Minibinder design against ribosomal protein uS9

The binder covers a surface of small ribosomal subunit protein uS9 formed by helices, neighboring loops and a little of one strand. Nonpolar side chains lie there alongside charged residues and exposed backbone. The binder is a 64-residue miniprotein with three helices.

Target sequence: MEQYYGTGRRKTSVARVFLRPGSGNIQVNGLPFAEYFGGLVKAVSALEPLRQVDATNRFDAYITVKGGGKSGQIDAIQLGIARALVNYDGDLRAKLKPAGLLTRDPREVERKKYGKHKARRAPQYSKR

Starting binder sequence: EDERDRLLRLVDEVVRALKRYARLNENFLREMFREVIKRNQGEDLSEDIFDRLFDIFMRKIRSQ

The two are predicted to dock like this:
Amino acid sequence: MEQYYGTGRRKTSVARVFLRPGSGNIQVNGLPFAEYFGGLVKAVSALEPLRQVDATNRFDAYITVKGGGKSGQIDAIQLGIARALVNYDGDLRAKLKPAGLLTRDPREVERKKYGKHKARRAPQYSKR
Amino acid sequence: EDERDRLLRLVDEVVRALKRYARLNENFLREMFREVIKRNQGEDLSEDIFDRLFDIFMRKIRSQ
Repeated sequence: MEQYYGTGRRKTSVARVFLRPGSGNIQVNGLPFAEYFGGLVKAVSALEPLRQVDATNRFDAYITVKGGGKSGQIDAIQLGIARALVNYDGDLRAKLKPAGLLTRDPREVERKKYGKHKARRAPQYSKR
Repeated sequence: EDERDRLLRLVDEVVRALKRYARLNENFLREMFREVIKRNQGEDLSEDIFDRLFDIFMRKIRSQ
């Protein structure tokens, strides 16, 4: 059985994602995705990695998520799916990384872009 | 009455929110739409009304 595994983490949320070739069936903690998130439409952003690589109906996803609130879980799932996709096809990294989908914290990526000015030196003023 | 207009406005709102994901399979979109309606209305619609609204939703989300 072909299966591609990825994990994602955001704050205290941890997601384990198993992708299998399929038709777009997505489950979270044993429930259909829509039921797990209870109509919270913004939750579909967890599927952005699949949209970016035009694979929204080419995989079934079996996801276990634990910890945190729904917002952190959505972000954790998003990262887990992106990592599973890279395990499926390493060439997908070229689409996923520039979109910020392979980093635990998009703000870390932006901060590193300014990187030679270490934030620790600048913040010593912050209370003054 | 104005309930029909209110439901159609909700459909437009969901279309706007899910437009980036229009290519998800129909069963996924159906269940997302069902849960959004339930969340907004506090209860399930009759299956006949739901099916009519979902048909409108699918036509709109697939239109360019």

All structures and binding outcomes here are computed, and none has been checked by experiment. Each variant is built on the baseline, the best design up to that point, and compared with it. Mutations always refer to the binder.

Variant 1. With N40Y, the predicted hold of the binder on the target is essentially unchanged. Binder position 40, in helix 2, makes no lasting contact with uS9 as either Asn or Tyr, so the added ring apparently finds no partner. The starting design remains the baseline.

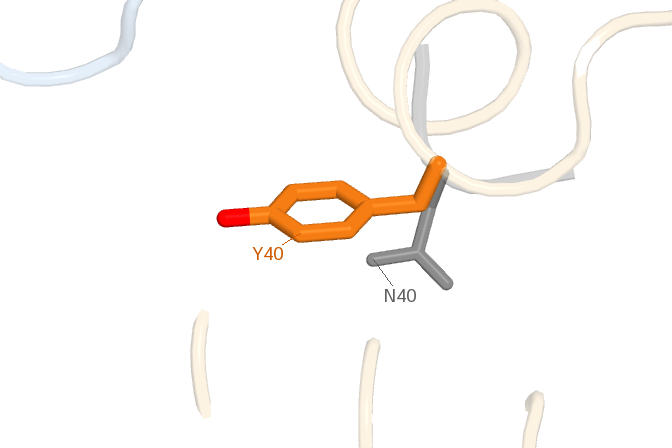
N40Y, with no target residue near enough to draw; close-ups show the old side chain in gray, the new one in orange and target residues in blue. Each close-up shows one of several predicted models, with close polar atoms joined by dashes; some don't hold up in repeat predictions, and the text doesn't count them.

Variant 2. Predicted binding after E35A/R62H is better than that of the baseline. The binder's Glu35, in helix 2, lies against the target's Ala34 and Glu35, while the new Ala35 touches only Ala34. Removing an acid from beside another acid may relieve repulsion. The binder's Arg39 also gains contact with target Leu40. Position 62, in helix 3, has no stable target contact before or after, but the mutations are not tested apart, so neither can take the credit. Both enter the baseline.

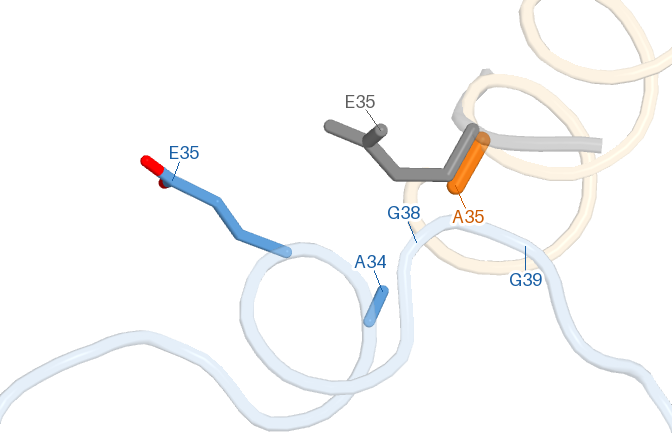
E35A with target residues Ala34, Glu35, Gly38 and Gly39.

Variant 3. The V36T variant's modelled grip on the target is no tighter or looser than before. The binder's Val36, in helix 2, rests against target Gly39 and Val41. Thr has a similar shape but carries a hydroxyl, and it trades those contacts for a hydrogen bond to the Gly39 backbone. The exchange seems about even, and Val stays.

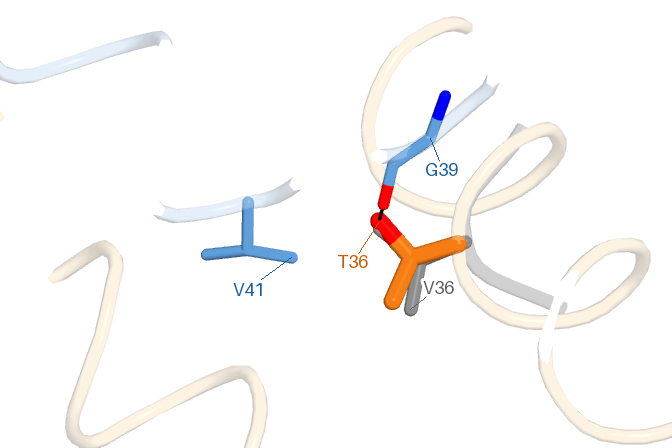
V36T with target residues Gly39 and Val41.

Variant 4. If Y21N were made, binding would probably be compromised. The binder's Tyr21, in the loop after helix 1, lies against target Val44 and Arg51 and hydrogen-bonds to Glu48. The shorter Asn keeps only Val44, and the binder's Arg39 loses target Leu40. Tyr likely suits this mixed surface because its ring supplies packing while its hydroxyl can reach an acid. It is retained.

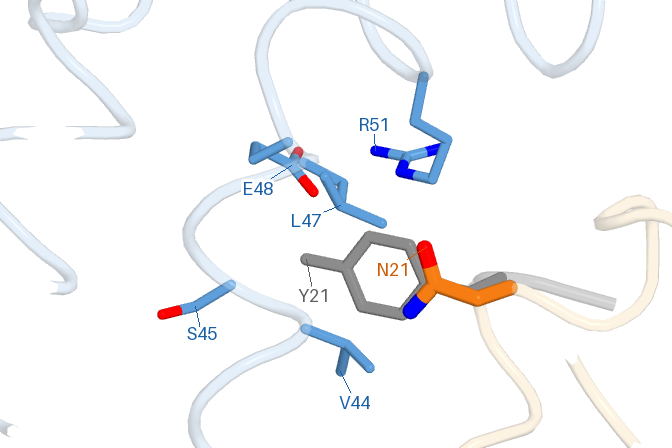
Y21N with target residues Val44, Leu47, Glu48 and Arg51.

Variant 5. Predicted affinity after L24F/F28Y stands far below that of the baseline. At binder loop position 24, Phe touches target Leu47 and Thr56 just as Leu does. In helix 2, the binder's Phe28 sits among target Ile26, Phe33 and Leu47, and Tyr keeps Phe33 and Leu47 but loses Ile26. A hydroxyl may be unwelcome in that hydrophobic cluster, or the two enlarged side chains may crowd it. The blame cannot be divided, and both mutations are dropped.

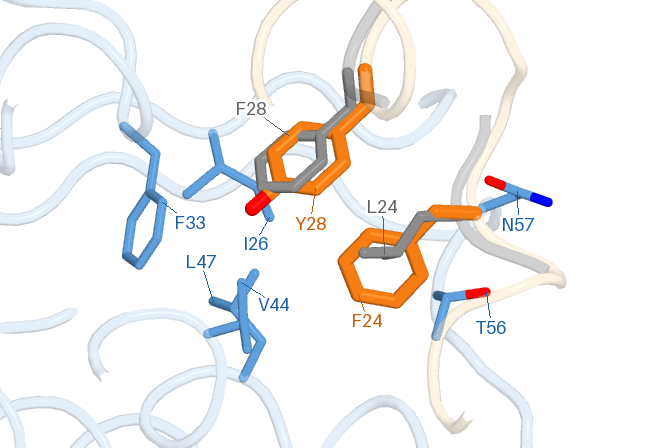
L24F/F28Y with target residues Ile26, Phe33, Leu47 and Thr56.

Variant 6. With E3F, the computed hold on the target tightens. Binder position 3, early in helix 1, has no persistent contact with uS9 as Glu or Phe. Elsewhere, the binder's Phe28 picks up target Val44. The effect may be indirect, and the contacts offer no clear explanation. E3F joins the baseline.

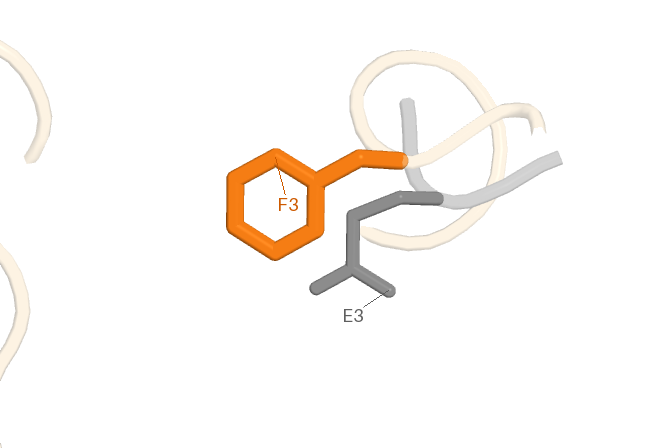
E3F, with no target residue near enough to draw.

Variant 7. Predicted binding after L18K is far worse than that of the baseline. The binder's Leu18, in helix 1, nestles against target Val41 and Val44. With Lys there, the binder cannot be reliably placed on the target, so there are no new contacts to describe. Putting a charge against these valines would plausibly be costly, since they offer nothing to replace the water it must shed. Leu stays.

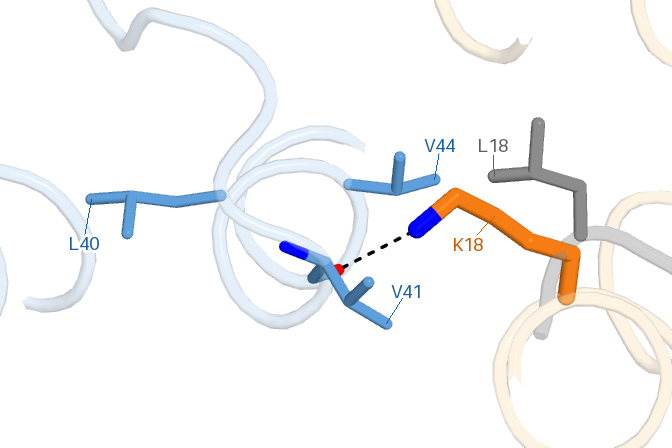
L18K with target residues Leu40, Val41 and Val44.

Variant 8. The R20W/M32Y variant's predicted grip is much looser than before. The binder's loop residue Arg20 forms a salt bridge with target Glu48 and lies against Arg51, despite their like charges. Trp keeps the Arg51 contact and adds a backbone hydrogen bond there, but gives up the salt bridge. In helix 2, the binder's Met32 touches target Phe33, Ala34 and Val44. Tyr keeps these and also reaches Leu40 and Val41, hydrogen-bonding to their backbone, while the binder's Phe28 loses Val44. The added contacts bring no net benefit, perhaps because the salt bridge is gone or because the bulky rings disturb the fit. Neither mutation is kept.

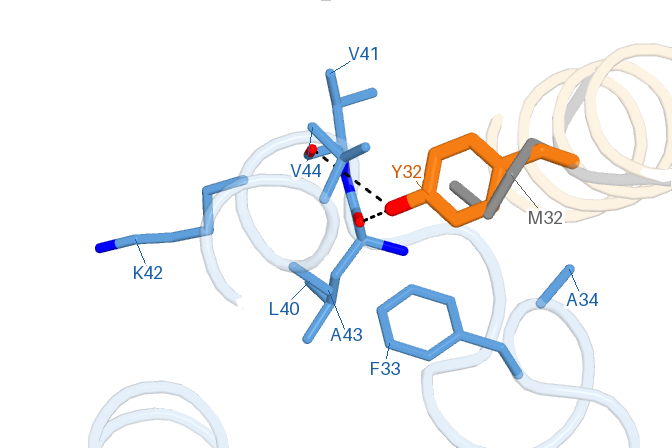
M32Y with target residues Phe33, Ala34, Leu40, Val41 and Val44.

Variant 9. If R23F/E31M were made, binding would probably be severely compromised. The binder's loop residue Arg23 forms a salt bridge with target Asp54 and backbone hydrogen bonds with Thr56 and Asn57. Phe retains only the bond to Asn57. In helix 2, the binder's Glu31 just grazes target Ala34, whereas Met settles against Pro32. Leaving Asp54 without its charged partner is a plausible cause, though the two mutations are not separated. The baseline stands.

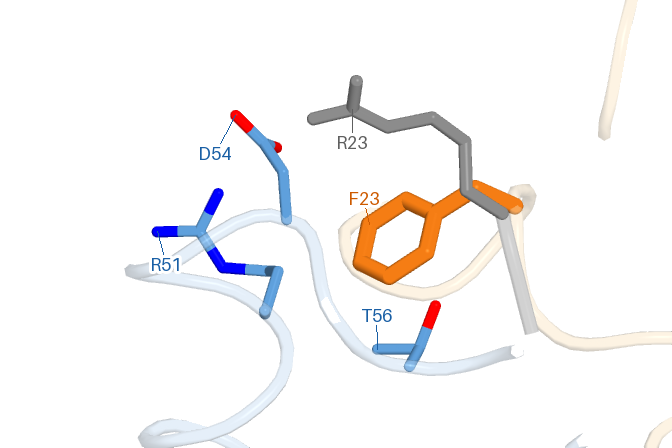
R23F with target residues Arg51, Asp54 and Thr56.

Variant 10. Predicted affinity after N25S/E31Q stands above that of the baseline. The binder's loop residue Asn25 hydrogen-bonds to the backbone of target Ser23 and Gly24 and has a backbone hydrogen bond with Asn57. Ser keeps only the last of these. Binder Gln31 brushes target Pro32 and Ala34, where Glu brushes only Ala34. Elsewhere in the binder, Phe28 loses target Val44 and Met32 loses target Phe33. These mostly subtractive changes do not explain the gain, and it cannot be assigned to either mutation. Both are carried forward.

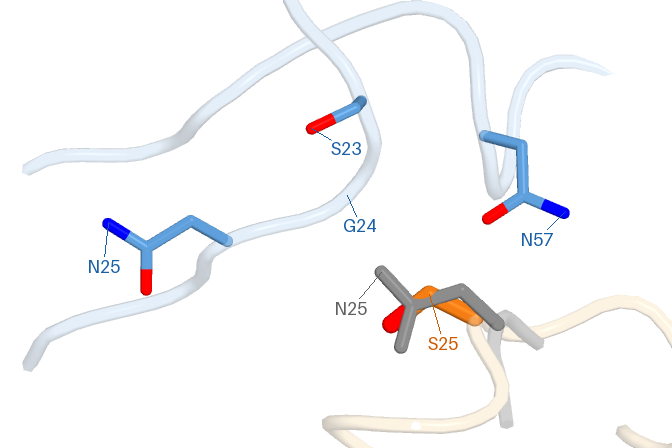
N25S with target residues Ser23, Gly24, Asn25 and Asn57.

Variant 11. With V36T, now on the updated baseline, the predicted hold is about the same. The binder's Thr36 again replaces packing against target Gly39 with a hydrogen bond to its backbone, but this time stays in touch with Val41. The binder's Met32 also regains target Phe33. The position appears to accept either small branched residue, and Val remains.

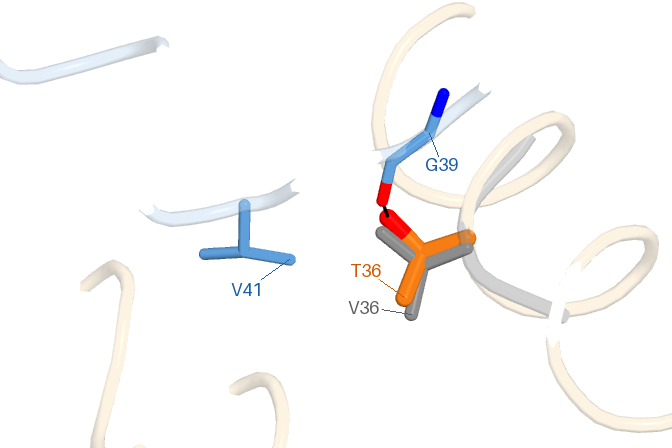
V36T on the updated baseline, with target residues Gly39 and Val41.

Variant 12. Modelled binding after R52Y is on par with that of the baseline. Binder position 52 is in helix 3, and neither Arg nor Tyr engages the target consistently, which probably explains why swapping a charge for a ring matters so little. The mutation is not adopted.

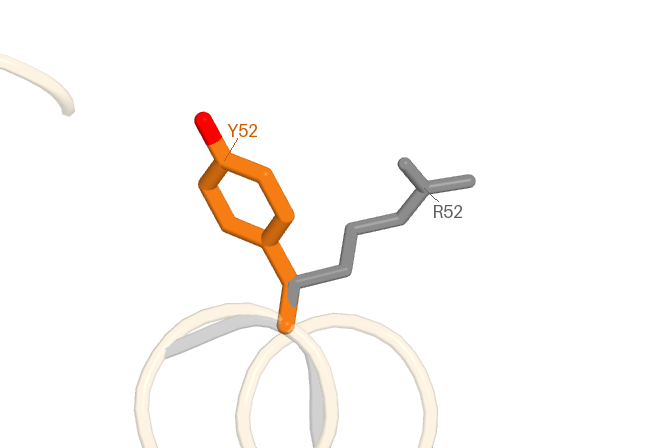
R52Y, with no target residue near enough to draw.

Variant 13. The D55S variant's expected grip is neither tighter nor looser than before. The binder's Asp55, also in helix 3, has no regular partner on uS9, and Ser finds none either. Its negative charge seems dispensable for the interface. The baseline is unchanged.

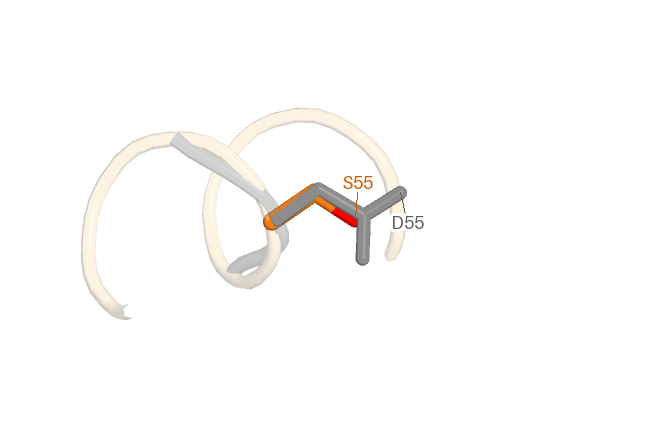
D55S, with no target residue near enough to draw.

Variant 14. If L24I were made, binding would probably be weakened. The binder's Leu24 bridges target Leu47 and Thr56. Ile stays against Thr56 and adds a backbone hydrogen bond to it, but loses Leu47, which the binder's Tyr21 now touches. Ile is as large and as hydrophobic as Leu, so its branching nearer the backbone likely makes the difference. Leu is kept.

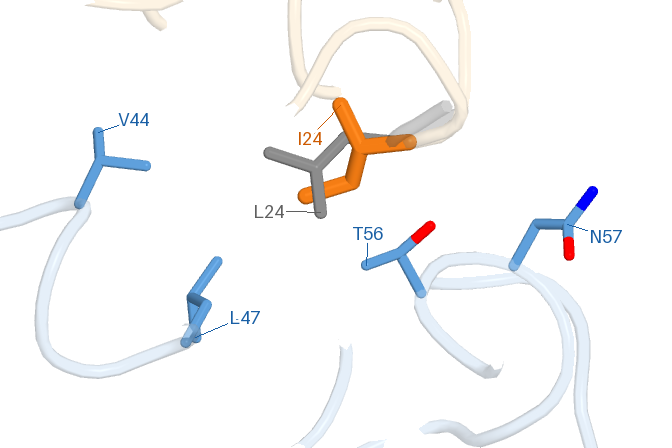
L24I with target residues Val44, Leu47, Thr56 and Asn57.

Variant 15. Predicted affinity after M32L stands level with that of the baseline. The binder's Met32 now lies against target Ala34, Gly39 and Val44. Leu gives up Gly39 but keeps the others, suggesting that a medium-sized nonpolar side chain is enough here. Met remains in the baseline.

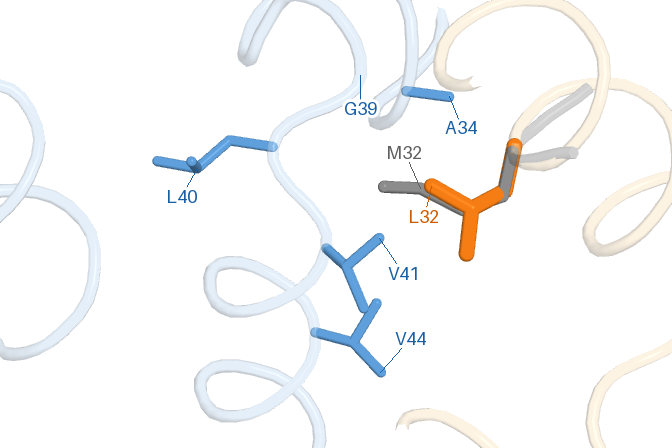
M32L with target residues Ala34, Gly39 and Val44.

Variant 16. With L24Q, the predicted hold on the target loosens. Like Ile, Gln at binder position 24 keeps target Thr56 and loses Leu47, which the binder's Tyr21 picks up. Other binder residues also shift: Arg23 loses its backbone hydrogen bond with target Thr56, Phe28 loses Ile26, and Met32 exchanges Gly39 for Phe33. A polar amide is probably a poor partner for Leu47, and the mutation is discarded.

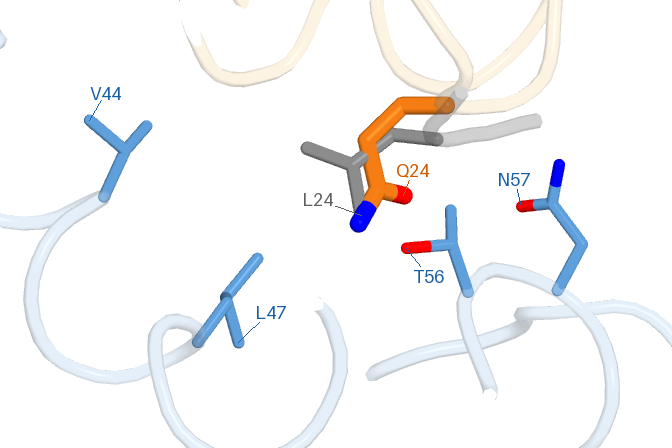
L24Q with target residues Val44, Leu47, Thr56 and Asn57.

The best design overall is variant 10, which carries E3F/N25S/E31Q/E35A/R62H. Its interface is modelled with confidence, and it is predicted to bind far better than the starting design.

Final binder sequence: EDFRDRLLRLVDEVVRALKRYARLSENFLRQMFRAVIKRNQGEDLSEDIFDRLFDIFMRKIHSQ

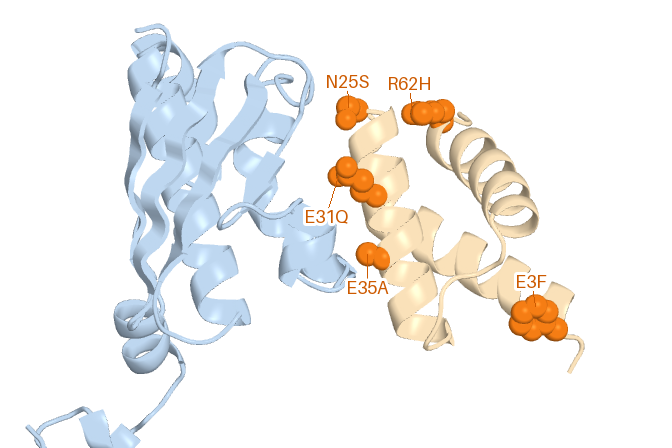
The final complex, with the target in pale blue, the binder in pale orange and side chains that differ from the start as orange spheres.

The predictions favor a binder that covers the target's hydrophobic patch with well-fitted nonpolar side chains from the end of helix 1, the following loop and helix 2. The clearest preferences are binder Leu18 against target Val41 and Val44, binder Leu24 against target Leu47 and Thr56, and binder Tyr21, which combines packing with a hydrogen bond to target Glu48. Avoid a charge at 18, a short polar residue at 21, and Ile or Gln at 24.

The predictions also favor keeping binder Phe28 among target Ile26, Phe33 and Leu47, and binder Arg20 and Arg23 opposite target Glu48 and Asp54, although that evidence comes only from paired mutations. Every pair that introduces a bulkier ring within the interface fares much worse. Binder position 32 accepts Met or Leu, and position 36 accepts Val or Thr. At the rim, small residues at binder positions 25 and 35 and uncharged ones at 31 and 35 accompany predicted gains, again only in pairs. Away from the interface, the changes tried at 40, 52 and 55 make little difference, while Phe3 is favored for reasons the contacts leave open.